The target is a macro domain-containing protein from Enterococcus.

Target sequence: MINIILGDITKLAFHVDAIVNAANAQLIPGGGVDGAINRAAGPELGKAMAQIGGTPTGTAVITPAYKLNAEYVIHTVGPIYRDGKHGEEAQLYAAYEAVFALAHEKGIHSLATPIISAGVYHYPKEEAARILYEVASRKENEDLQVNIVVIRESWLPIFEKLKE

Starting binder: QTVVEKVAEFLRELVEENKSLFSESDLEQFEITVEAFEKNPGNLVFILQWILGLAEEHEENREQYKKILLAFAEYFIQNGFSDDVKKIAESL

This is the structural model for those sequences.
Amino acid sequence: MINIILGDITKLAFHVDAIVNAANAQLIPGGGVDGAINRAAGPELGKAMAQIGGTPTGTAVITPAYKLNAEYVIHTVGPIYRDGKHGEEAQLYAAYEAVFALAHEKGIHSLATPIISAGVYHYPKEEAARILYEVASRKENEDLQVNIVVIRESWLPIFEKLKE
Amino acid sequence: QTVVEKVAEFLRELVEENKSLFSESDLEQFEITVEAFEKNPGNLVFILQWILGLAEEHEENREQYKKILLAFAEYFIQNGFSDDVKKIAESL
Repeated sequence: MINIILGDITKLAFHVDAIVNAANAQLIPGGGVDGAINRAAGPELGKAMAQIGGTPTGTAVITPAYKLNAEYVIHTVGPIYRDGKHGEEAQLYAAYEAVFALAHEKGIHSLATPIISAGVYHYPKEEAARILYEVASRKENEDLQVNIVVIRESWLPIFEKLKE
Repeated sequence: QTVVEKVAEFLRELVEENKSLFSESDLEQFEITVEAFEKNPGNLVFILQWILGLAEEHEENREQYKKILLAFAEYFIQNGFSDDVKKIAESL
């Protein structure tokens, strides 16, 4: 089941089993949603990320969620978008596939996710939304509640079109 | 004293001078980013992202955080990191 939520992923009014973080490959607290998640979770999240020490683009790792309203954070690294000819699409698919694989491995039944790479990594909005929606809609993920959290109303028409 | 050590000292002093703007969690995250910079100066991006994130999240102290961001950026530029700062500004 896929829900589209206009809001702040760090201030959800409901509990989810996991929050997805748009991480960098060094797993150093950075900008955008990664910075917001780290600030809301408290400093133990950044220490846990540092202990892992990094994860490649197109992969994911998992930590506790600490002060967030979740049990886990799944950190995934999406591509920095250049021109779409440097494997960006395959890497973004791989990032989401890794998130959902970890969700299944950990027995996660609900998650909240931003749109990976669509912020400071400049992935084109329509394509980033399409890839997320496509992977989340796969049959193996049908029993997972996926809450796609967006901070701007401009995302809503994009997802309405994808539902068609 | 290396250039990296000089810059890290400046950043820590500026944050300490403005300590009332930062929670203890903010200061701990700052230290993670400065230590990352000391190990690999290309990680200066995370310092700039840390202070920019505070400016974006907190309306009340936004102008004070922006002043700190600019002071960080200017000091990086003055100490040989101008290409790094320009690349980061283009991506932000």

All structures and binding outcomes here are computed predictions, and none has been measured in an experiment.

## Step 1: Gln49

The binder's Gln49 lies against target Gly30 and Gly31, hydrogen bonding to the Gly31 backbone. With alanine in its place, is the binder predicted to hold on more tightly?

Result: No, less tightly. The model cannot place the variant reliably. Alanine is probably too short to reach this glycine loop.

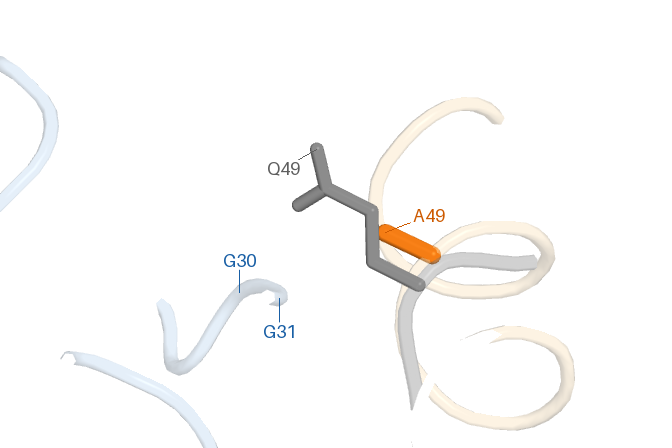
Alanine in place of Gln49 near target Gly30 and Gly31, with the old side chain gray, the new one orange and target residues blue. In every panel, a dashed line is a polar contact in that particular model; the discussion ignores those that don't recur across predictions.

## Step 2: Ser25 and Glu28

The binder's Ser25 grazes target Arg39, Gly42 and Pro43, while Glu28 rests on Pro43. With tyrosine in place of Ser25 and methionine in place of Glu28, is predicted binding less or more avid?

Result: Less avid. No dependable pose emerges. Added bulk or lost negative charge could be responsible.

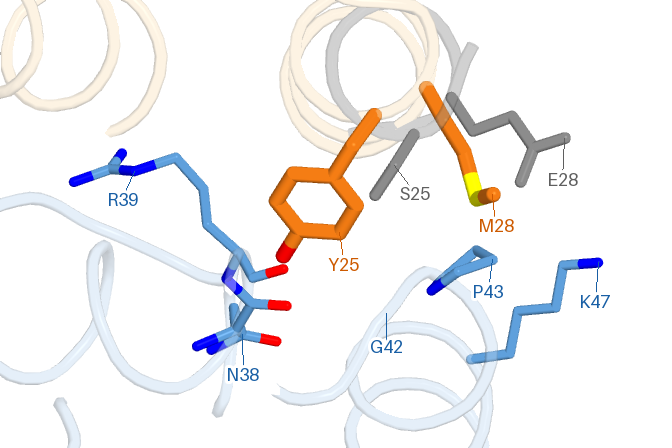
Tyr25 and Met28 with target Arg39, Pro43 and Lys47.

## Step 3: Leu54 and Ser91

The binder's Leu54 leans on target Arg39, and Ser91 hydrogen bonds through its backbone to His122. Do isoleucine in place of Leu54 and arginine in place of Ser91 make for poorer predicted binding?

Result: No, it is about the same, and neither is kept. Ile54 only brushes Arg39. Arg91 retains the backbone bond, which needs no particular side chain.

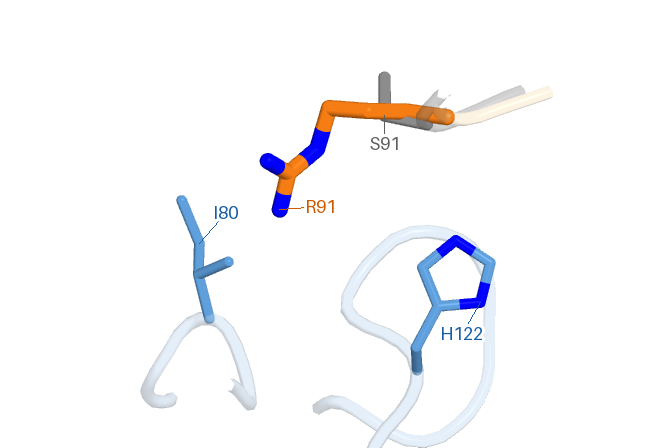
Arginine in place of Ser91, with target Ile80 and His122.

## Step 4: Asn43 and Leu54

The binder's Asn43 lightly touches target Ile28, and Leu54 sits against Arg39. Should arginine in place of Asn43 and glutamate in place of Leu54 be carried forward?

Result: No, they are predicted to undermine binding. Glutamate might seem a natural partner for Arg39, but the pose becomes uncertain, and either substitution could be the cause.

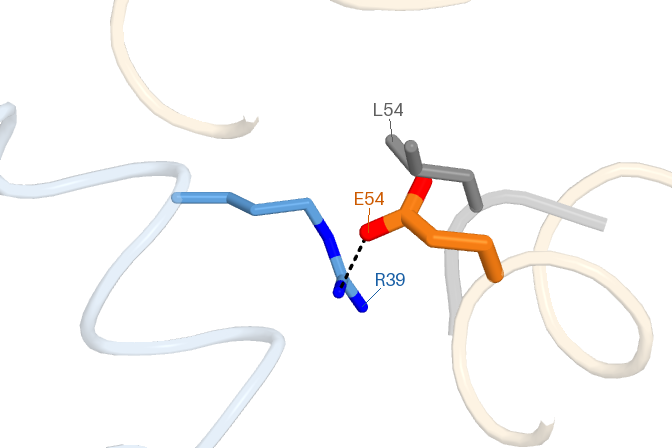
Glutamate in place of Leu54, with target Arg39.

## Step 5: Trp50

The binder's Trp50 just reaches target Arg39. Is phenylalanine in its place positive, negative or neutral for predicted affinity?

Result: Positive, and this becomes the best design so far. Phe50 makes no consistent target contact, though binder Asn43 now nestles against Ile28. The smaller ring may let its helix settle better, but the contacts leave the reason open.

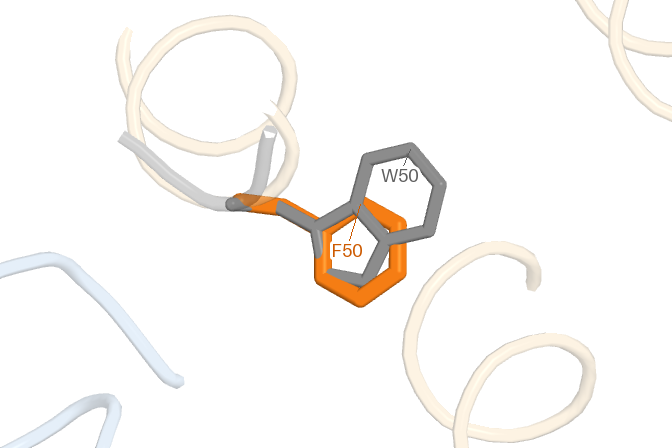
Phenylalanine in place of Trp50, with no target residue close enough to draw.

## Step 6: Glu28

In the best design so far, Glu28 rests on target Pro43 and forms a salt bridge with Lys47. Which way does arginine in its place push predicted binding?

Result: Downward. Arg28 still reaches Pro43 but puts a positive charge beside Lys47, probably turning attraction into repulsion. Elsewhere the binder gains contacts with Arg39 and loses one with Ile28.

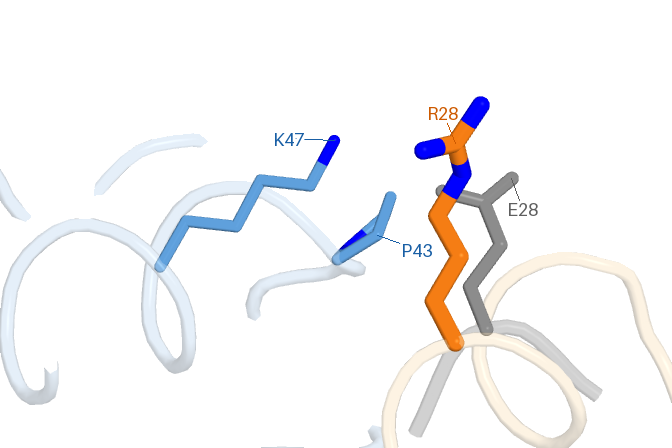
Arginine in place of Glu28, with target Pro43 and Lys47.

## Step 7: Ser25 and Leu54

The binder's Ser25 skims target Arg39, Gly42 and Pro43, and Leu54 now only skims Arg39. With aspartate in place of Ser25 and isoleucine in place of Leu54, is predicted binding tighter?

Result: Yes, much tighter, and both are kept. Asp25 sits against Pro43 and forms a salt bridge with target Lys67, while Ile54 still hardly meets Arg39. The new charge pair is the likelier explanation, although neither substitution is tested alone.

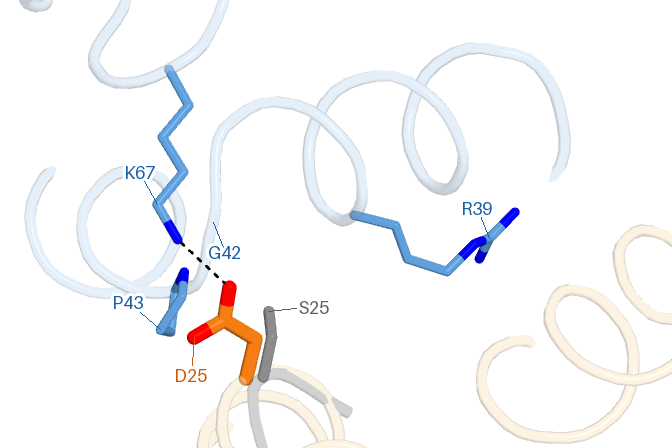
Aspartate in place of Ser25, with target Arg39, Pro43 and Lys67.

## Step 8: Gln29

The binder's Gln29 now lies against target Pro29. Is leucine in its place expected to bind less or more avidly?

Result: More avidly, so leucine stays. It touches target Pro29, Asn38, Arg39 and Pro43, though binder Phe46 loses Gly30. A nonpolar side chain probably suits this patch of proline rings and side-chain carbons.

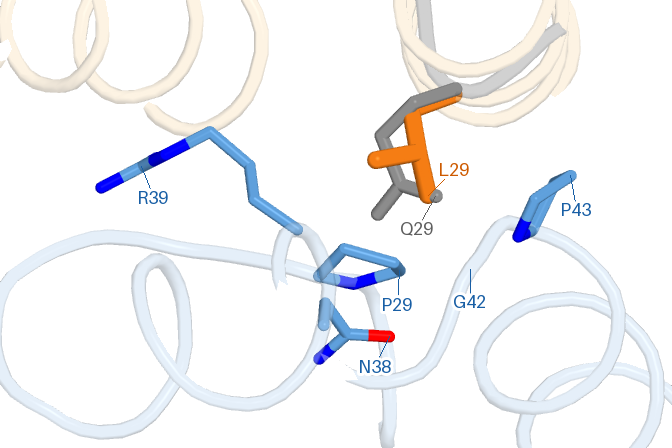
Leucine in place of Gln29, with target Pro29, Asn38, Arg39 and Pro43.

## Step 9: Ala36

The binder's Ala36 sits against target Ile28. Is lysine in its place predicted to bind less well than the best design so far?

Result: Yes, far less well. Lys36 still touches Ile28, but binder Ile32 loses target Pro29. A long, charged side chain probably fits poorly at this close, nonpolar contact.

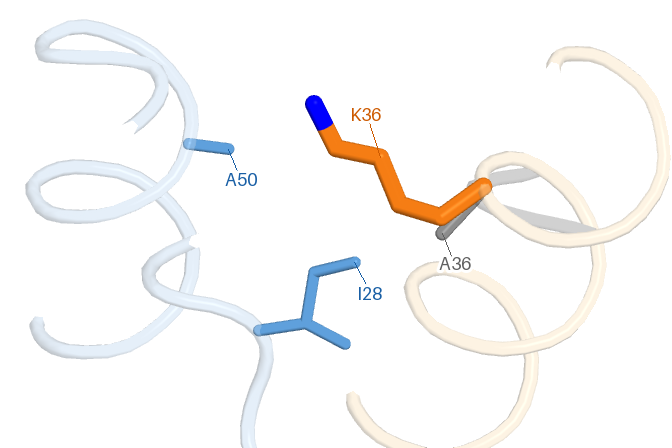
Lysine in place of Ala36, with target Ile28 and Ala50.

## Step 10: Phe46

The binder's Phe46 covers target Asn24, Gln26 and Ile28. Should tyrosine in its place go forward?

Result: It is optional, as predicted binding hardly changes, and phenylalanine stays. Tyr46 keeps Asn24 and Ile28 and hydrogen bonds to Gln26, while binder Leu29 loses target Pro29. The gain and loss may cancel.

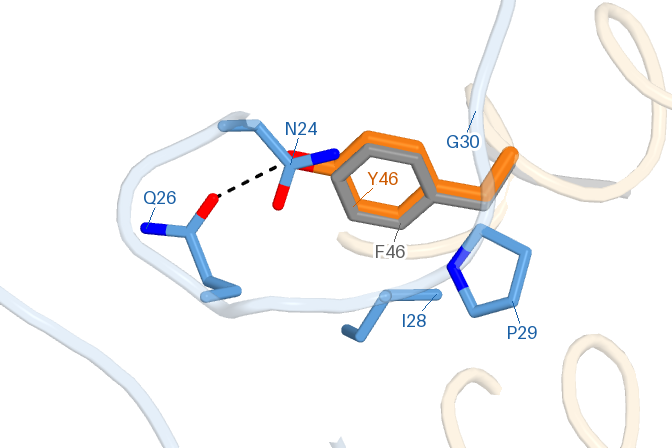
Tyrosine in place of Phe46, with target Asn24, Gln26 and Ile28.

## Step 11: Asn40

Asn40 lies in a binder loop, with no lasting target contact. Is lysine in its place positive, negative or neutral for predicted affinity?

Result: Neutral, most likely, and it is not kept. Lys40 finds no steady partner either, which presumably explains the indifference.

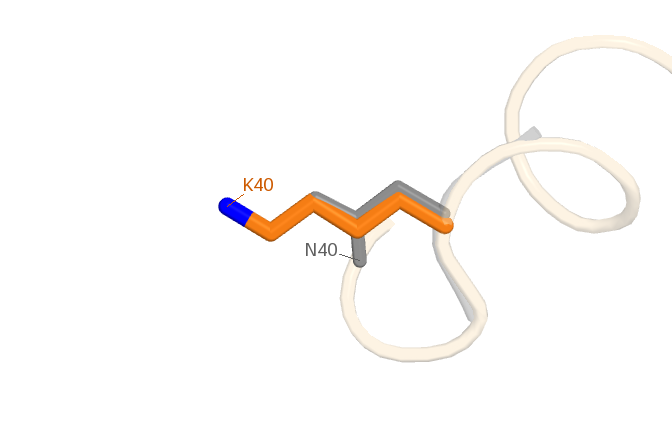
Lysine in place of Asn40, with no target residue near enough to draw.

## Step 12: Leu29 and Gly53

The binder's Leu29 touches target Pro29, Asn38, Arg39 and Pro43, and Gly53 grazes Arg39. Where do isoleucine in place of Leu29 and glutamine in place of Gly53 push predicted binding?

Result: Upward, and both are kept. Ile29 retains the two prolines. Gln53 lies against target Gly32 and Gly35 and hydrogen bonds to the Gly32 backbone. Binder Asp26 and Phe50 pick up Arg39 and Thr33 meets Pro29, while Gln49 loses Gly31. Glutamine plausibly fills space that glycine leaves empty, but the credit cannot be divided.

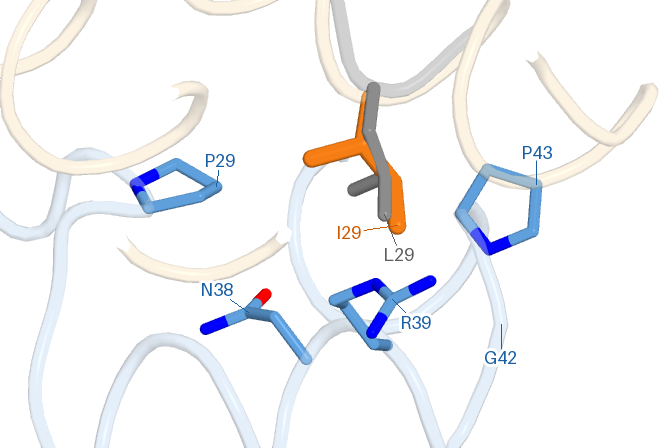
Isoleucine in place of Leu29, with target Pro29, Arg39 and Pro43.

## Step 13: Ala36 and Phe50

The binder's Ala36 rests on target Ile28, and Phe50 on Arg39. With leucine in place of Ala36 and arginine in place of Phe50, is predicted binding tighter?

Result: No, it is far weaker, with no trustworthy pose. Leucine may crowd Ile28, Arg50 may repel Arg39, or both.

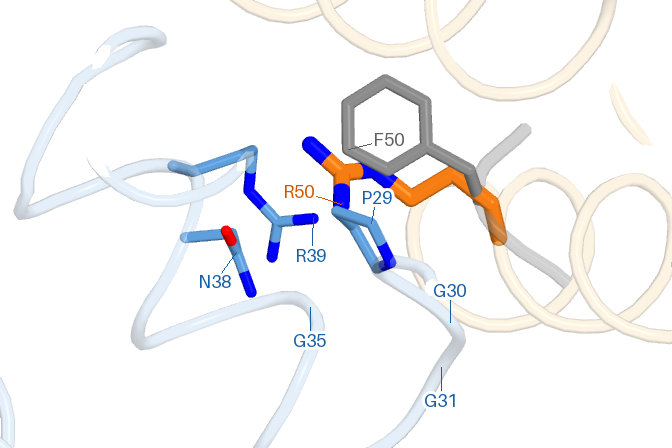
Arginine in place of Phe50, with target Gly31, Gly35 and Arg39.

## Step 14: Gln49

The binder's Gln49 now touches only target Gly30. With glutamate in its place, is predicted binding less or more avid?

Result: About equally avid, so glutamine stays. Glu49 keeps Gly30 and hydrogen bonds to the Gly31 backbone. Its similar length and polar tip probably let it stand in.

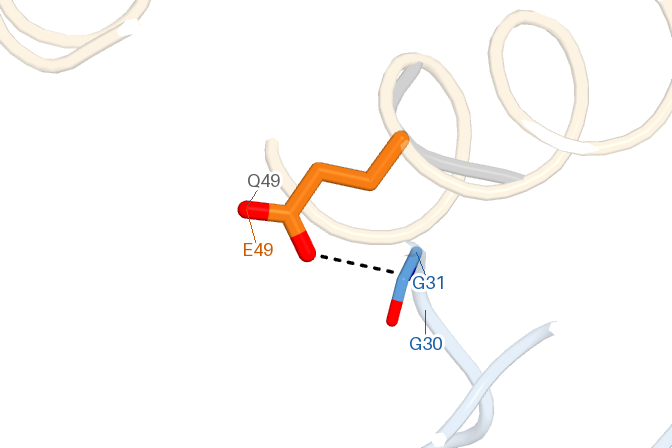
Glutamate in place of Gln49, with target Gly30 and Gly31.

## Step 15: Gln49 and Glu57

The binder's Gln49 touches target Gly30, while Glu57 lies along Arg39 and forms a salt bridge with it. Are isoleucine in place of Gln49 and aspartate in place of Glu57 predicted to bind less well?

Result: Yes, less well. Ile49 keeps Gly30, and Asp57 keeps the salt bridge without the packing. Binder Ile29 gains Arg39, but Thr33 loses Pro29 and Ser91 loses His122. Either shorter side chain might shift the fit.

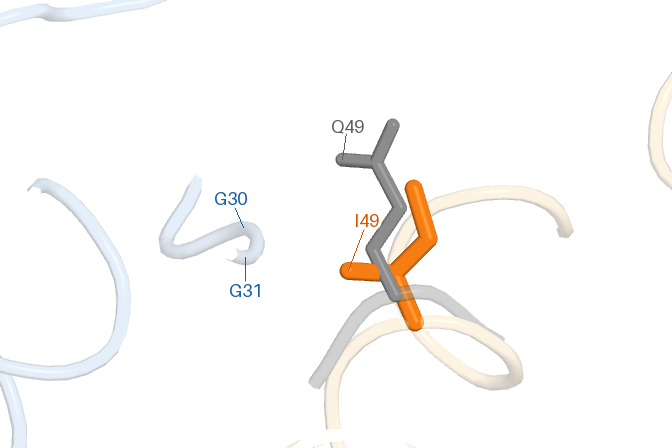
Isoleucine in place of Gln49, with target Gly30 and Gly31.

## What this target wants

The best design comes from step 12. It carries Asp25, Ile29, Phe50, Gln53 and Ile54, and is predicted to bind far better than the starting binder, with a confidently modelled interface.

Final binder: QTVVEKVAEFLRELVEENKSLFSEDDLEIFEITVEAFEKNPGNLVFILQFILQIAEEHEENREQYKKILLAFAEYFIQNGFSDDVKKIAESL

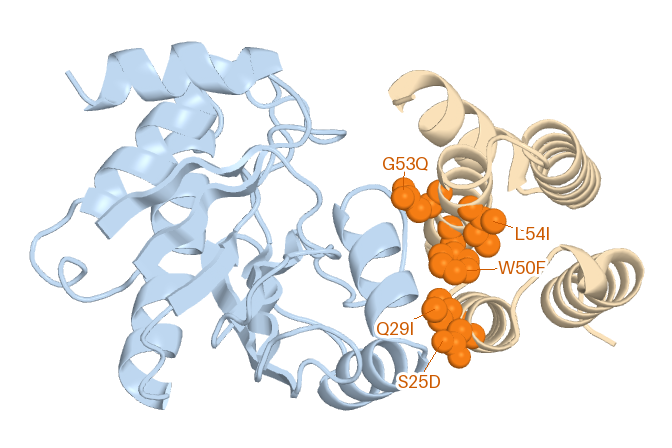
The final complex, with the target pale blue, the binder pale orange and the changed side chains as orange spheres.

The predictions favor acidic side chains facing the target's positive charges: binder Asp25 with Lys67, Glu28 with Lys47, and Asp26 and Glu57 with Arg39. Binder Phe50, Ile54 and His58 also surround Arg39.

They favor nonpolar contacts around target Ile28, Pro29 and Pro43, supplied by leucine or isoleucine at binder position 29, Ile32, a small Ala36, and phenylalanine or tyrosine at 46. Along the target's Gly30 to Gly32 loop, they favor polar side chains long enough to reach the backbone: glutamine or glutamate at 49 and, less certainly, glutamine at 53. Phenylalanine is preferred to tryptophan at 50.

The clearest things to avoid are arginine at binder position 28, lysine at 36 and alanine at 49. The other unfavorable substitutions appear only in pairs, so their individual effects remain unknown.